# A nanobody against a Pseudanabaena nucleotidyltransferase

Target sequence: MTDRPIDDFLQDILREIERIERFMADITSLQQFEQDEKTTYAVIRSLELIGEAVKKIPQSARIQNPEIPWKAIAGMRDILIHHYWDADLETVWDVTQHHLEPLKAIILKLLNTSD

Starting nanobody sequence: QVQLVESGGGLVQPGGSLRLSCAASGFTISDYIVGWYRQAPGKQRELVARFFNNVYKSYADSVKGRFTISGDNAKNTVYLQMNSLKPEDTAVYYCNAGSFFFPFFPGGYNYWGQGTQVTVSS

Backbone model:
Amino acid sequence: MTDRPIDDFLQDILREIERIERFMADITSLQQFEQDEKTTYAVIRSLELIGEAVKKIPQSARIQNPEIPWKAIAGMRDILIHHYWDADLETVWDVTQHHLEPLKAIILKLLNTSD
Amino acid sequence: QVQLVESGGGLVQPGGSLRLSCAASGFTISDYIVGWYRQAPGKQRELVARFFNNVYKSYADSVKGRFTISGDNAKNTVYLQMNSLKPEDTAVYYCNAGSFFFPFFPGGYNYWGQGTQVTVSS
């Protein structure tokens, strides 16, 4: 059985966002982030897992949930996988500072409406 | 042709109000994370408010309770209602519309307007 309810995938994405929030809790600058190799590896891995969760969601479910930025998440994952050694840590930093909160809000709204 | 155009700036007395508009042409603004930023002379540009399609709104602490961000999808426009204005709010206000995860997203965009001057002075 390879099928998962869309709520399971949304919960996986939420879990990874919350992981990143914990990893970043004591990081207050780009310079600090760039110098913390353990944290940068963990954050990049969690971003990849968010993209993997999106990859497994059927297209019919994606069409019914257009609020989720499916194409952007898939594009982020593809770049991280192909350019892992050259990942632009400033761009990764910007995602953690500016993009995860809006995504989390979307995910939480969808999970609450599925109740 | 793709544009963001800010309007609604001007000179106002302390305690007054202004409504800034950020109108998009050539793309659908509700698909993007919209941000209002401001830059006073000699200072770094700072985030004022962010908006995503009625799902997400956030405000800088310095403007909470005074500023309200909203969207009108029929007009392809995002607004910043600024009330109880203070001299400290004097700045050029810029609108930004950016794709989620730009520049990781290969089809993504990041658009900036030209800015509109807000001056709060007695």
């Amino acid at each position: 059985m390879t099928d998962r309810p869309i709520d399971d995938f949304l919960q996986d994405i939420l879990r990874e966002i919350e992981r990143i929030e914990r990893f970043m809790a004591d990081i207050t600058s780009l310079q600090q982030f760039e110098q913390d190799e353990k944290t940068t590896y963990a954050v990049i891995r969690s971003l990849e897992l968010i993209g993997e969760a999106v990859k497994k969601i059927p297209q019919s479910a994606r069409i019914q949930n257009p609020e989720i930025p499916w194409k952007a998440i898939a594009g982020m994952r593809d770049i991280l996988i192909h350019h892992y050694w050259d990942a632009d840590l400033e761009t990764v930093w910007d995602v953690t500072q500016h993009h995860l909160e809006p995504l989390k809000a979307i995910i939480l709204k969808l999970l609450n409406t599925s109740d | 042709q793709v544009q963001l155009v800010e309007s609604g700036g001007g000179l106002v007395q302390p305690g007054g109000s202004l409504r800034l508009s950020c109108a998009a042409s050539g793309f659908t603004i509700s698909d993007y994370i919209v941000g209002w930023y401001r830059q006073a002379p000699g200072k770094q540009r700072e985030l004022v408010a962010r908006f995503f399609n009625n799902v997400y709104k956030s405000y800088a602490d310095s403007v909470k309770g005074r500023f309200t961000i909203s969207g009108d999808n029929a007009k392809n426009t995002v607004y910043l209602q600024m009330n109880s204005l203070k001299p400290e709010d004097t700045a050029v206000y810029y609108c930004n519309a950016g794709s989620f995860f730009f520049p990781f997203f290969p089809g993504g965009y990041n658009y900036w307007g030209q800015g509109t001057q807000v001056t709060v002075s007695s």

The target is a nucleotidyltransferase from Pseudanabaena, or possibly one domain of it. The site is mostly helical, spanning target K71 to L80 and T91 to K109, with a neighbouring loop around P69. The nanobody meets it with all three CDR loops. Numbering runs sequentially along each chain and follows no antibody scheme.

All structures and outcomes here are computed, and none has been tested in the laboratory. Each trial makes substitutions in the nanobody and is compared with the current lead, which is initially the starting design.

## Around target H98 and P102

Q: What does I33->L + Y109->E do in trial 1?

A: The variant ranks lower. In CDR1, L33 rests against target P102 as isoleucine does, and binder position 109 in CDR3 has no lasting contact in either form. New contacts even appear elsewhere, including backbone hydrogen bonds to target H99 and K109, so the contacts do not explain the loss.

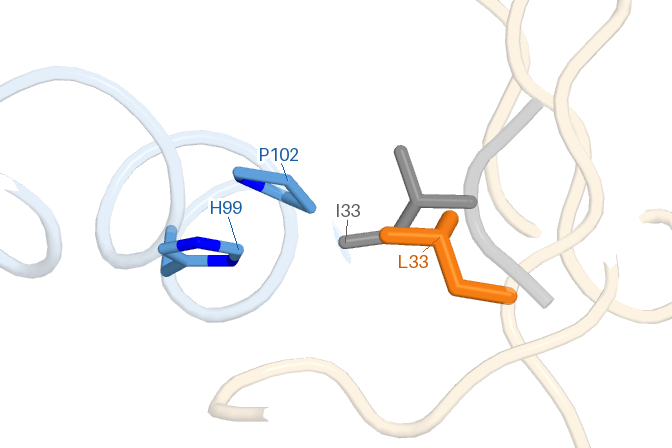
I33->L is shown near target H99 and P102, with the old side chain gray, the new one orange and target residues blue. These views use one predicted model apiece and draw its polar contacts as dashes; a bond that most other predictions lack is treated as absent in the text.

Q: How does R50->G + F100->M fare in trial 2?

A: It underperforms badly in silico, and no reliable binding arrangement emerges. In the current lead, R50 of CDR2 lies along target H98 and hydrogen-bonds to its backbone, while F100 of CDR3 covers target P69, P102, L103 and I106. Glycine removes a side chain and methionine trades a rigid ring for a flexible chain; either could be responsible.

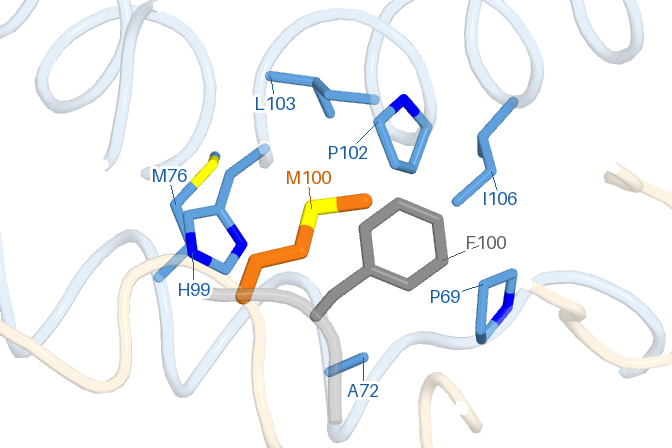
F100->M is shown with target P69, P102, L103 and I106.

## CDR3 and the hydrophobic surface

Q: What follows from F100->R + F101->L + F104->V in trial 3?

A: The predicted effect is strongly negative, leaving the nanobody's placement uncertain. Binder F101 normally sits among target A72, I73, M76, V95 and H99, and F104 meets target M76, I79, L80 and T91. Shrinking both while bringing a charge to position 100 probably suits this largely nonpolar surface poorly.

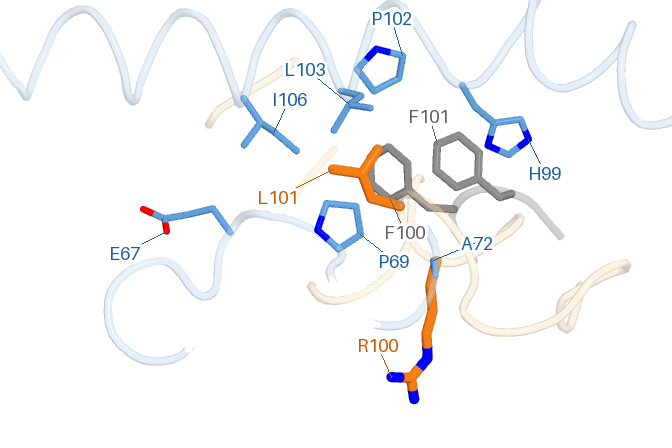
F101->L and F100->R are laid onto the earlier design's pose, near target P69, A72, H99 and P102.

Q: In trial 4, what happens with S99->N + F101->Y?

A: The pair ranks far lower and yields no trustworthy complex. Binder S99 only grazes target H99, whereas F101 is well surrounded and makes a backbone hydrogen bond to that histidine. Tyrosine's hydroxyl may lack room or a polar partner there, though the larger asparagine could also interfere.

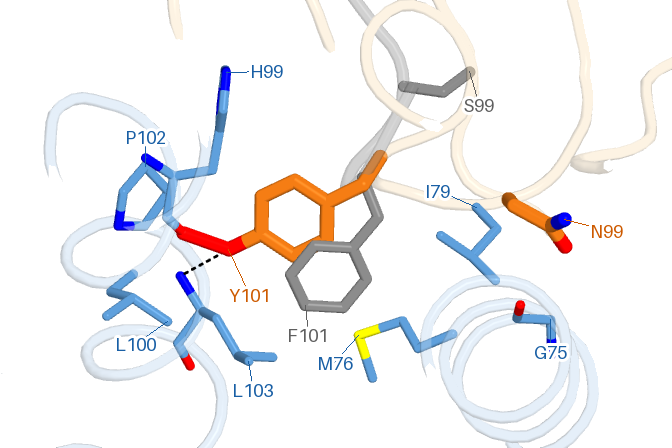
F101->Y and S99->N appear with target M76, H99, L100 and L103.

Q: Trial 5 makes I33->R + R50->T + F105->A. What is the result?

A: These substitutions are expected to hurt greatly, and the binding geometry is unresolved. Arginine puts a charge where I33 meets target P102, and threonine is probably too short to reach target H98. Alanine removes the ring that lies against target K71 and A72. Their separate costs are unknown.

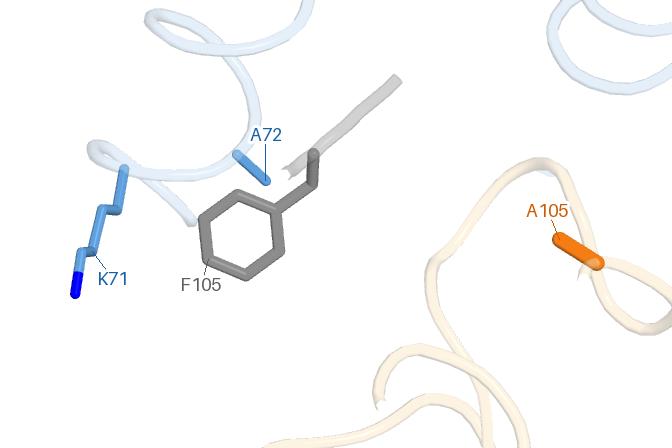
F105->A is laid onto the earlier design's pose beside target K71 and A72.

Q: How does F102->H + F104->S compare in trial 6?

A: It ranks much lower, with no dependable docking. Binder F102 only brushes target T91, D94 and H99, so F104 is the likelier source of the loss. A small, polar serine would leave the greasy patch around target M76 and L80 uncovered.

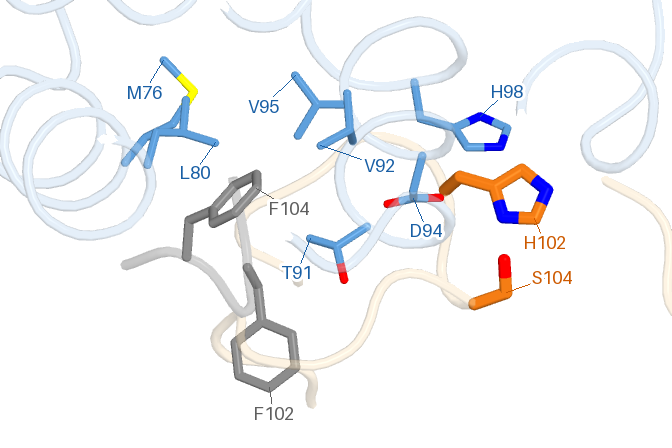
F102->H and F104->S are laid onto the earlier design's pose, near target M76, L80, T91 and D94.

## CDR2 and the target loop

Q: What does D31->T + F52->Y bring in trial 7?

A: The variant is predicted to bind more tightly and becomes the current lead. In CDR2, Y52 keeps the ring's contact with target I106, and its hydroxyl adds a hydrogen bond to the backbone of target E67. That is a plausible reason for the gain. Binder position 31 in CDR1 makes no persistent contact before or after, but its loss of charge may contribute too.

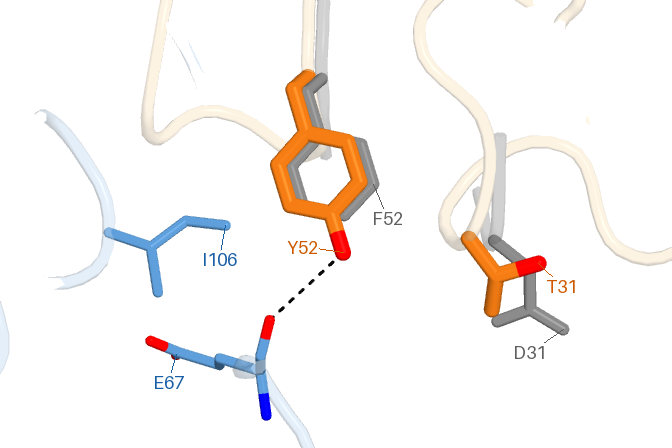
F52->Y and D31->T are shown with target E67 and I106.

## The CDR3 tip

Q: What is the effect of R50->N + F104->Y + F105->Y in trial 8?

A: The design underperforms by a wide margin in silico, without settling into a credible pose. Asparagine probably cannot reproduce arginine's reach to target H98. Both CDR3 rings also gain hydroxyls, and in the current lead F104 has mostly nonpolar neighbours, now including target V92 and V95.

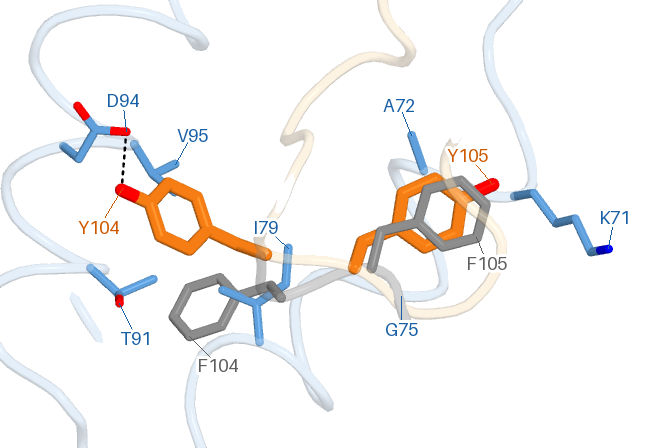
F104->Y and F105->Y appear among target K71, A72, I79, T91 and D94.

Q: And F104->Y + F105->L, in trial 9?

A: Binding is predicted to be weaker. Binder Y104 gains a hydrogen bond to target D94 and keeps T91 and V95, but leaves target M76, I79, L80 and V92. Binder L105 keeps target A72 and exchanges K71 for G75 and I79. Elsewhere, binder F100 loses target L103 and binder P103 loses target T91. The new hydrogen bond apparently cannot repay the disturbed packing.

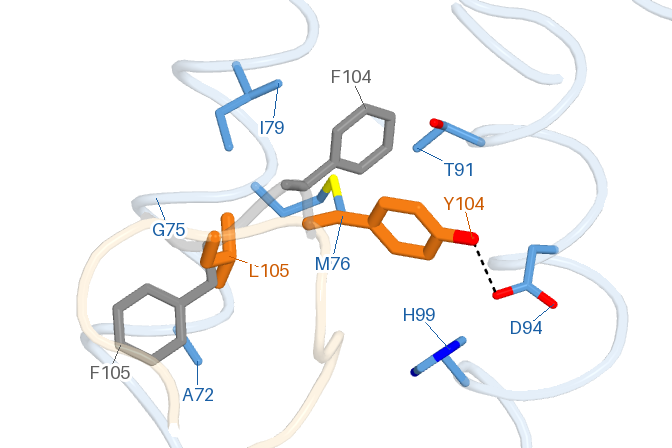
F104->Y and F105->L are shown with target A72, G75, I79, T91 and D94.

## The centre of the site and its rim

Q: Where does I33->L + F100->L stand in trial 10?

A: It ranks lower. Binder L33 still meets target P102. Binder L100 retains target P69 and P102 and picks up H99, but no longer reaches L103 or I106. Binder Y52 and F101 gain contacts nearby, yet these seem not to replace the broad phenylalanine ring.

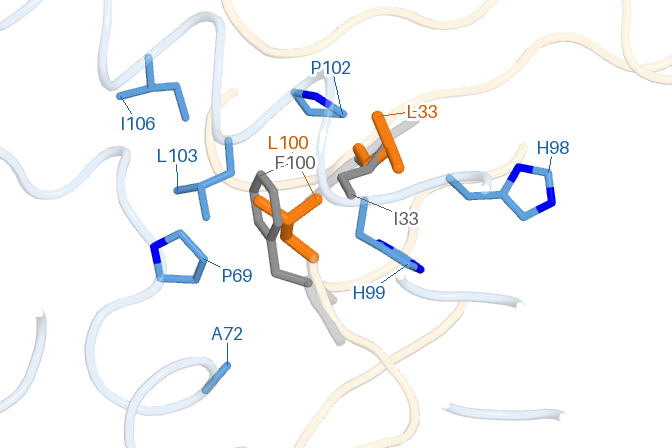
F100->L and I33->L are shown with target P69, H99, P102, L103 and I106.

Q: What comes of I33->L + F102->W in trial 11?

A: The predicted effect is neutral, and the current lead stays. Binder L33 keeps target P102, and W102 skims target D94 and H99 just as phenylalanine does. Leucine at 33 therefore looks tolerable, which points tentatively to Y109->E in trial 1 and F100->L in trial 10 as the costly substitutions.

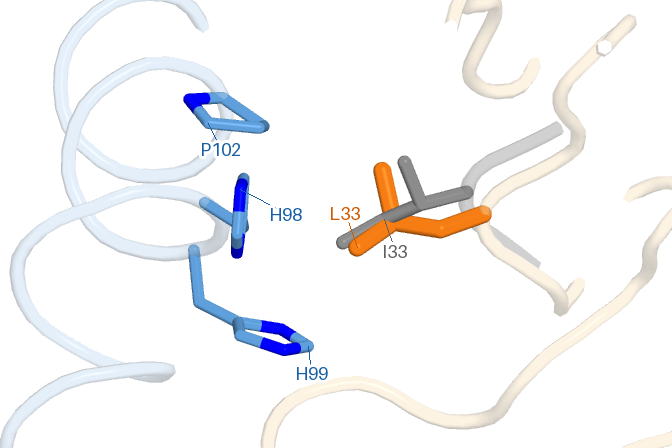
I33->L appears beside target H98, H99 and P102.

Q: How does V55->I + F102->Y + F104->L perform in trial 12?

A: It outperforms the current lead in silico, and all three substitutions are carried forward. In CDR2, the longer I55 keeps target A105, I106 and K109 and also reaches E67. Binder Y102 remains peripheral. Binder L104 gives up target I79 and V92 but holds M76, L80, T91 and V95, while binder F105 gains target G75. Leucine seems sufficient for this nonpolar patch, although no single substitution can be credited.

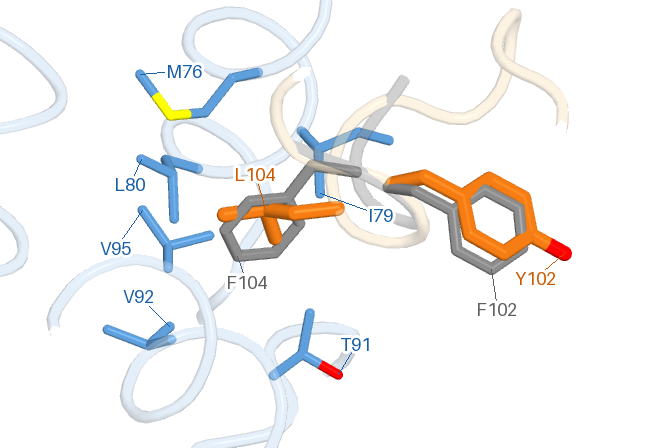
F104->L and F102->Y are shown with target M76, L80, T91 and V95.

## CDR2 and CDR3 along the target helices

Q: What does Y56->D + F100->L do in trial 13?

A: The predicted effect is sharply negative, and the complex is poorly defined. In CDR2, Y56 hydrogen-bonds to target E101 and lies against E101, P102 and A105. Aspartate removes the ring and could repel that glutamate, while leucine offers less surface at binder position 100.

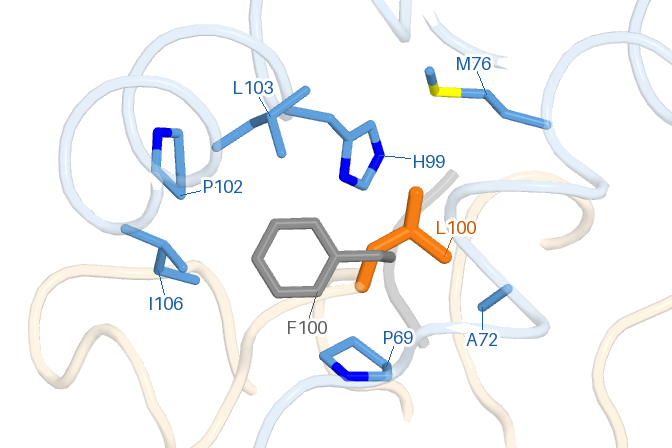
F100->L is shown among target P69, P102, L103 and I106.

Q: What about Y56->D + F100->L + P103->F, in trial 14?

A: This too ranks far below the current lead, with no convincing pose. Binder P103 touches target T91 and may help shape CDR3. Because the other two substitutions already cause a large drop, little can be inferred about replacing the proline.

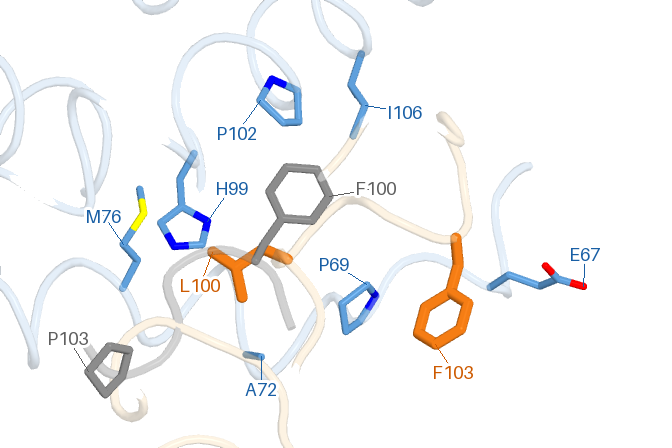
F100->L and P103->F appear with target P69, A72, H99 and P102.

Q: How does trial 15 turn out, with I33->L + F100->L + F105->S?

A: The variant is predicted to bind much more weakly. Binder I33 meets target H99 in the current lead, whereas L33 meets P102. Binder L100 again loses target L103 and I106, and the small S105 keeps target A72 but loses K71 and G75. Binder F101 and P106 pick up target L103 and G75 respectively, apparently without compensating.

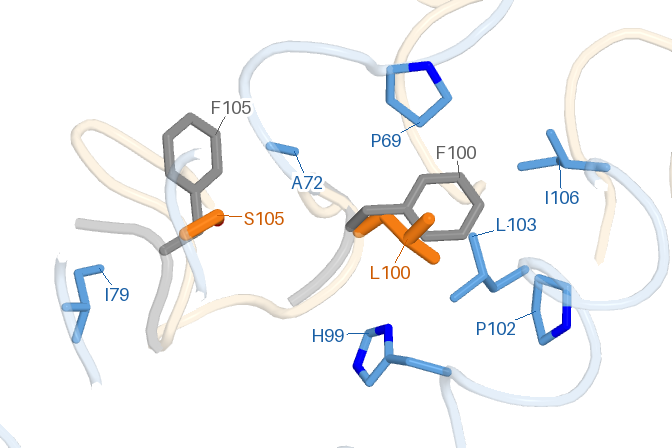
F100->L and F105->S are shown with target P69, A72, P102, L103 and I106.

Q: What is the outcome of I33->F + R50->L + I55->R in trial 16?

A: The set is expected to hurt severely, and the nanobody cannot be placed with confidence. Leucine cannot make R50's side-chain hydrogen bond to target H98. Arginine at 55 brings a positive charge near target K109, though E67 is also close, and phenylalanine at 33 may crowd target H99. Any of these could matter.

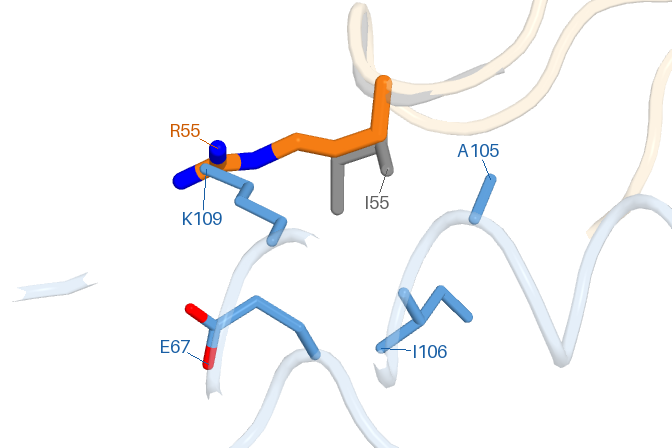
I55->R is laid onto the earlier design's pose among target E67, A105, I106 and K109.

Q: Trial 17 applies I33->L + F100->L to the current lead. How does it do?

A: It ranks far lower. Binder position 33 shifts from target H99 to P102, and L100 again gains target H99 at the expense of L103 and I106. The contacts do not clearly explain why the drop exceeds that of trial 10. Since this pair alone is so costly, trial 15 cannot establish the cost of F105->S.

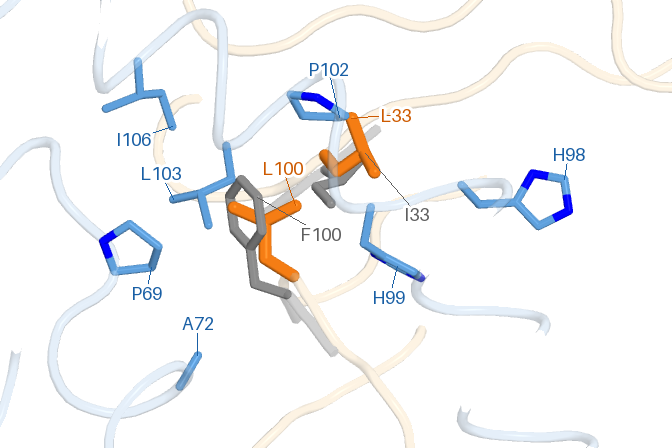
F100->L and I33->L appear with target P69, H99, P102, L103 and I106.

Q: What happens with I55->P + F101->Y + F105->M in trial 18?

A: The variant underperforms heavily in silico and has no reliable pose. Proline may distort CDR2 beside target I106, and methionine removes the ring next to target K71, A72 and G75. As in trial 4, a hydroxyl at binder position 101 may suit its nonpolar surroundings poorly, but neither trial isolates it.

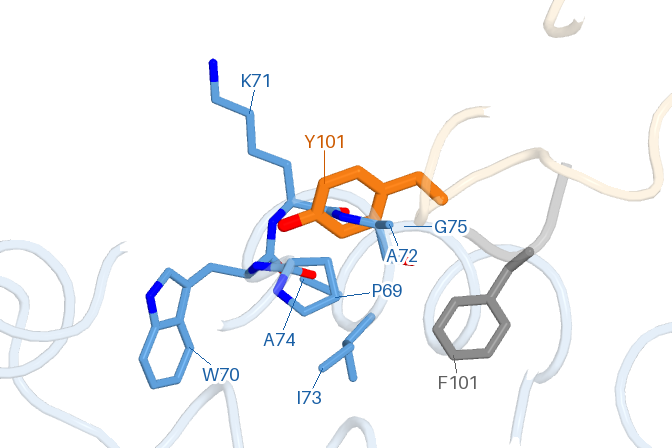
F101->Y is laid onto the earlier design's pose near target P69, A72 and I73.

## What this target wants from a binder

The best design comes from trial 12 and carries D31->T + F52->Y + V55->I + F102->Y + F104->L. It ranks far higher than the starting design, with moderate confidence in its predicted interface.

Final nanobody sequence: QVQLVESGGGLVQPGGSLRLSCAASGFTISTYIVGWYRQAPGKQRELVARFYNNIYKSYADSVKGRFTISGDNAKNTVYLQMNSLKPEDTAVYYCNAGSFFYPLFPGGYNYWGQGTQVTVSS

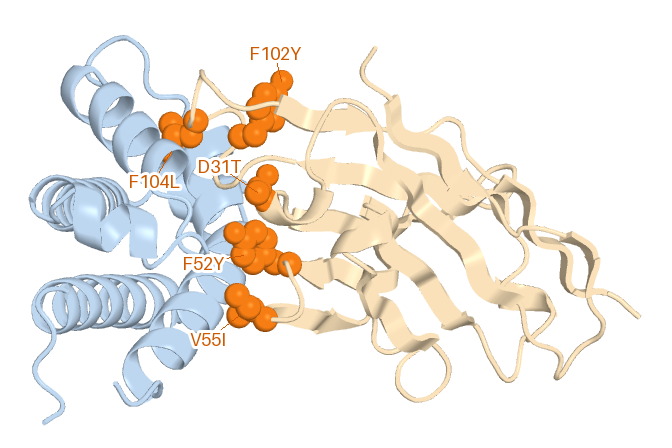
The whole final complex is shown with the target pale blue, the binder pale orange and side chains that differ from the start as orange spheres.

The predictions favor a hydrophobic CDR3, with F100 spanning target P69, P102, L103 and I106, and F101 set among target A72, I73, M76, V95 and H99. Binder position 104 suits leucine or phenylalanine against target M76 and L80, and F105 covers target K71, A72 and G75. Peripheral binder position 102 appears to accept phenylalanine, tyrosine or tryptophan.

Around this core, they favor CDR2 side chains that combine packing with hydrogen bonds: R50 to the backbone of target H98, Y52 to the backbone of target E67, and Y56 to target E101. Aliphatic side chains suit binder positions 33 and 55.

The predictions disfavor replacing binder R50, Y56, F100, F101 or F105, and putting a small or polar residue at 104. These preferences are inferred from combined substitutions, so individual costs remain uncertain. Overall, they favor adding hydrogen bonds at the rim while keeping the nonpolar centre covered.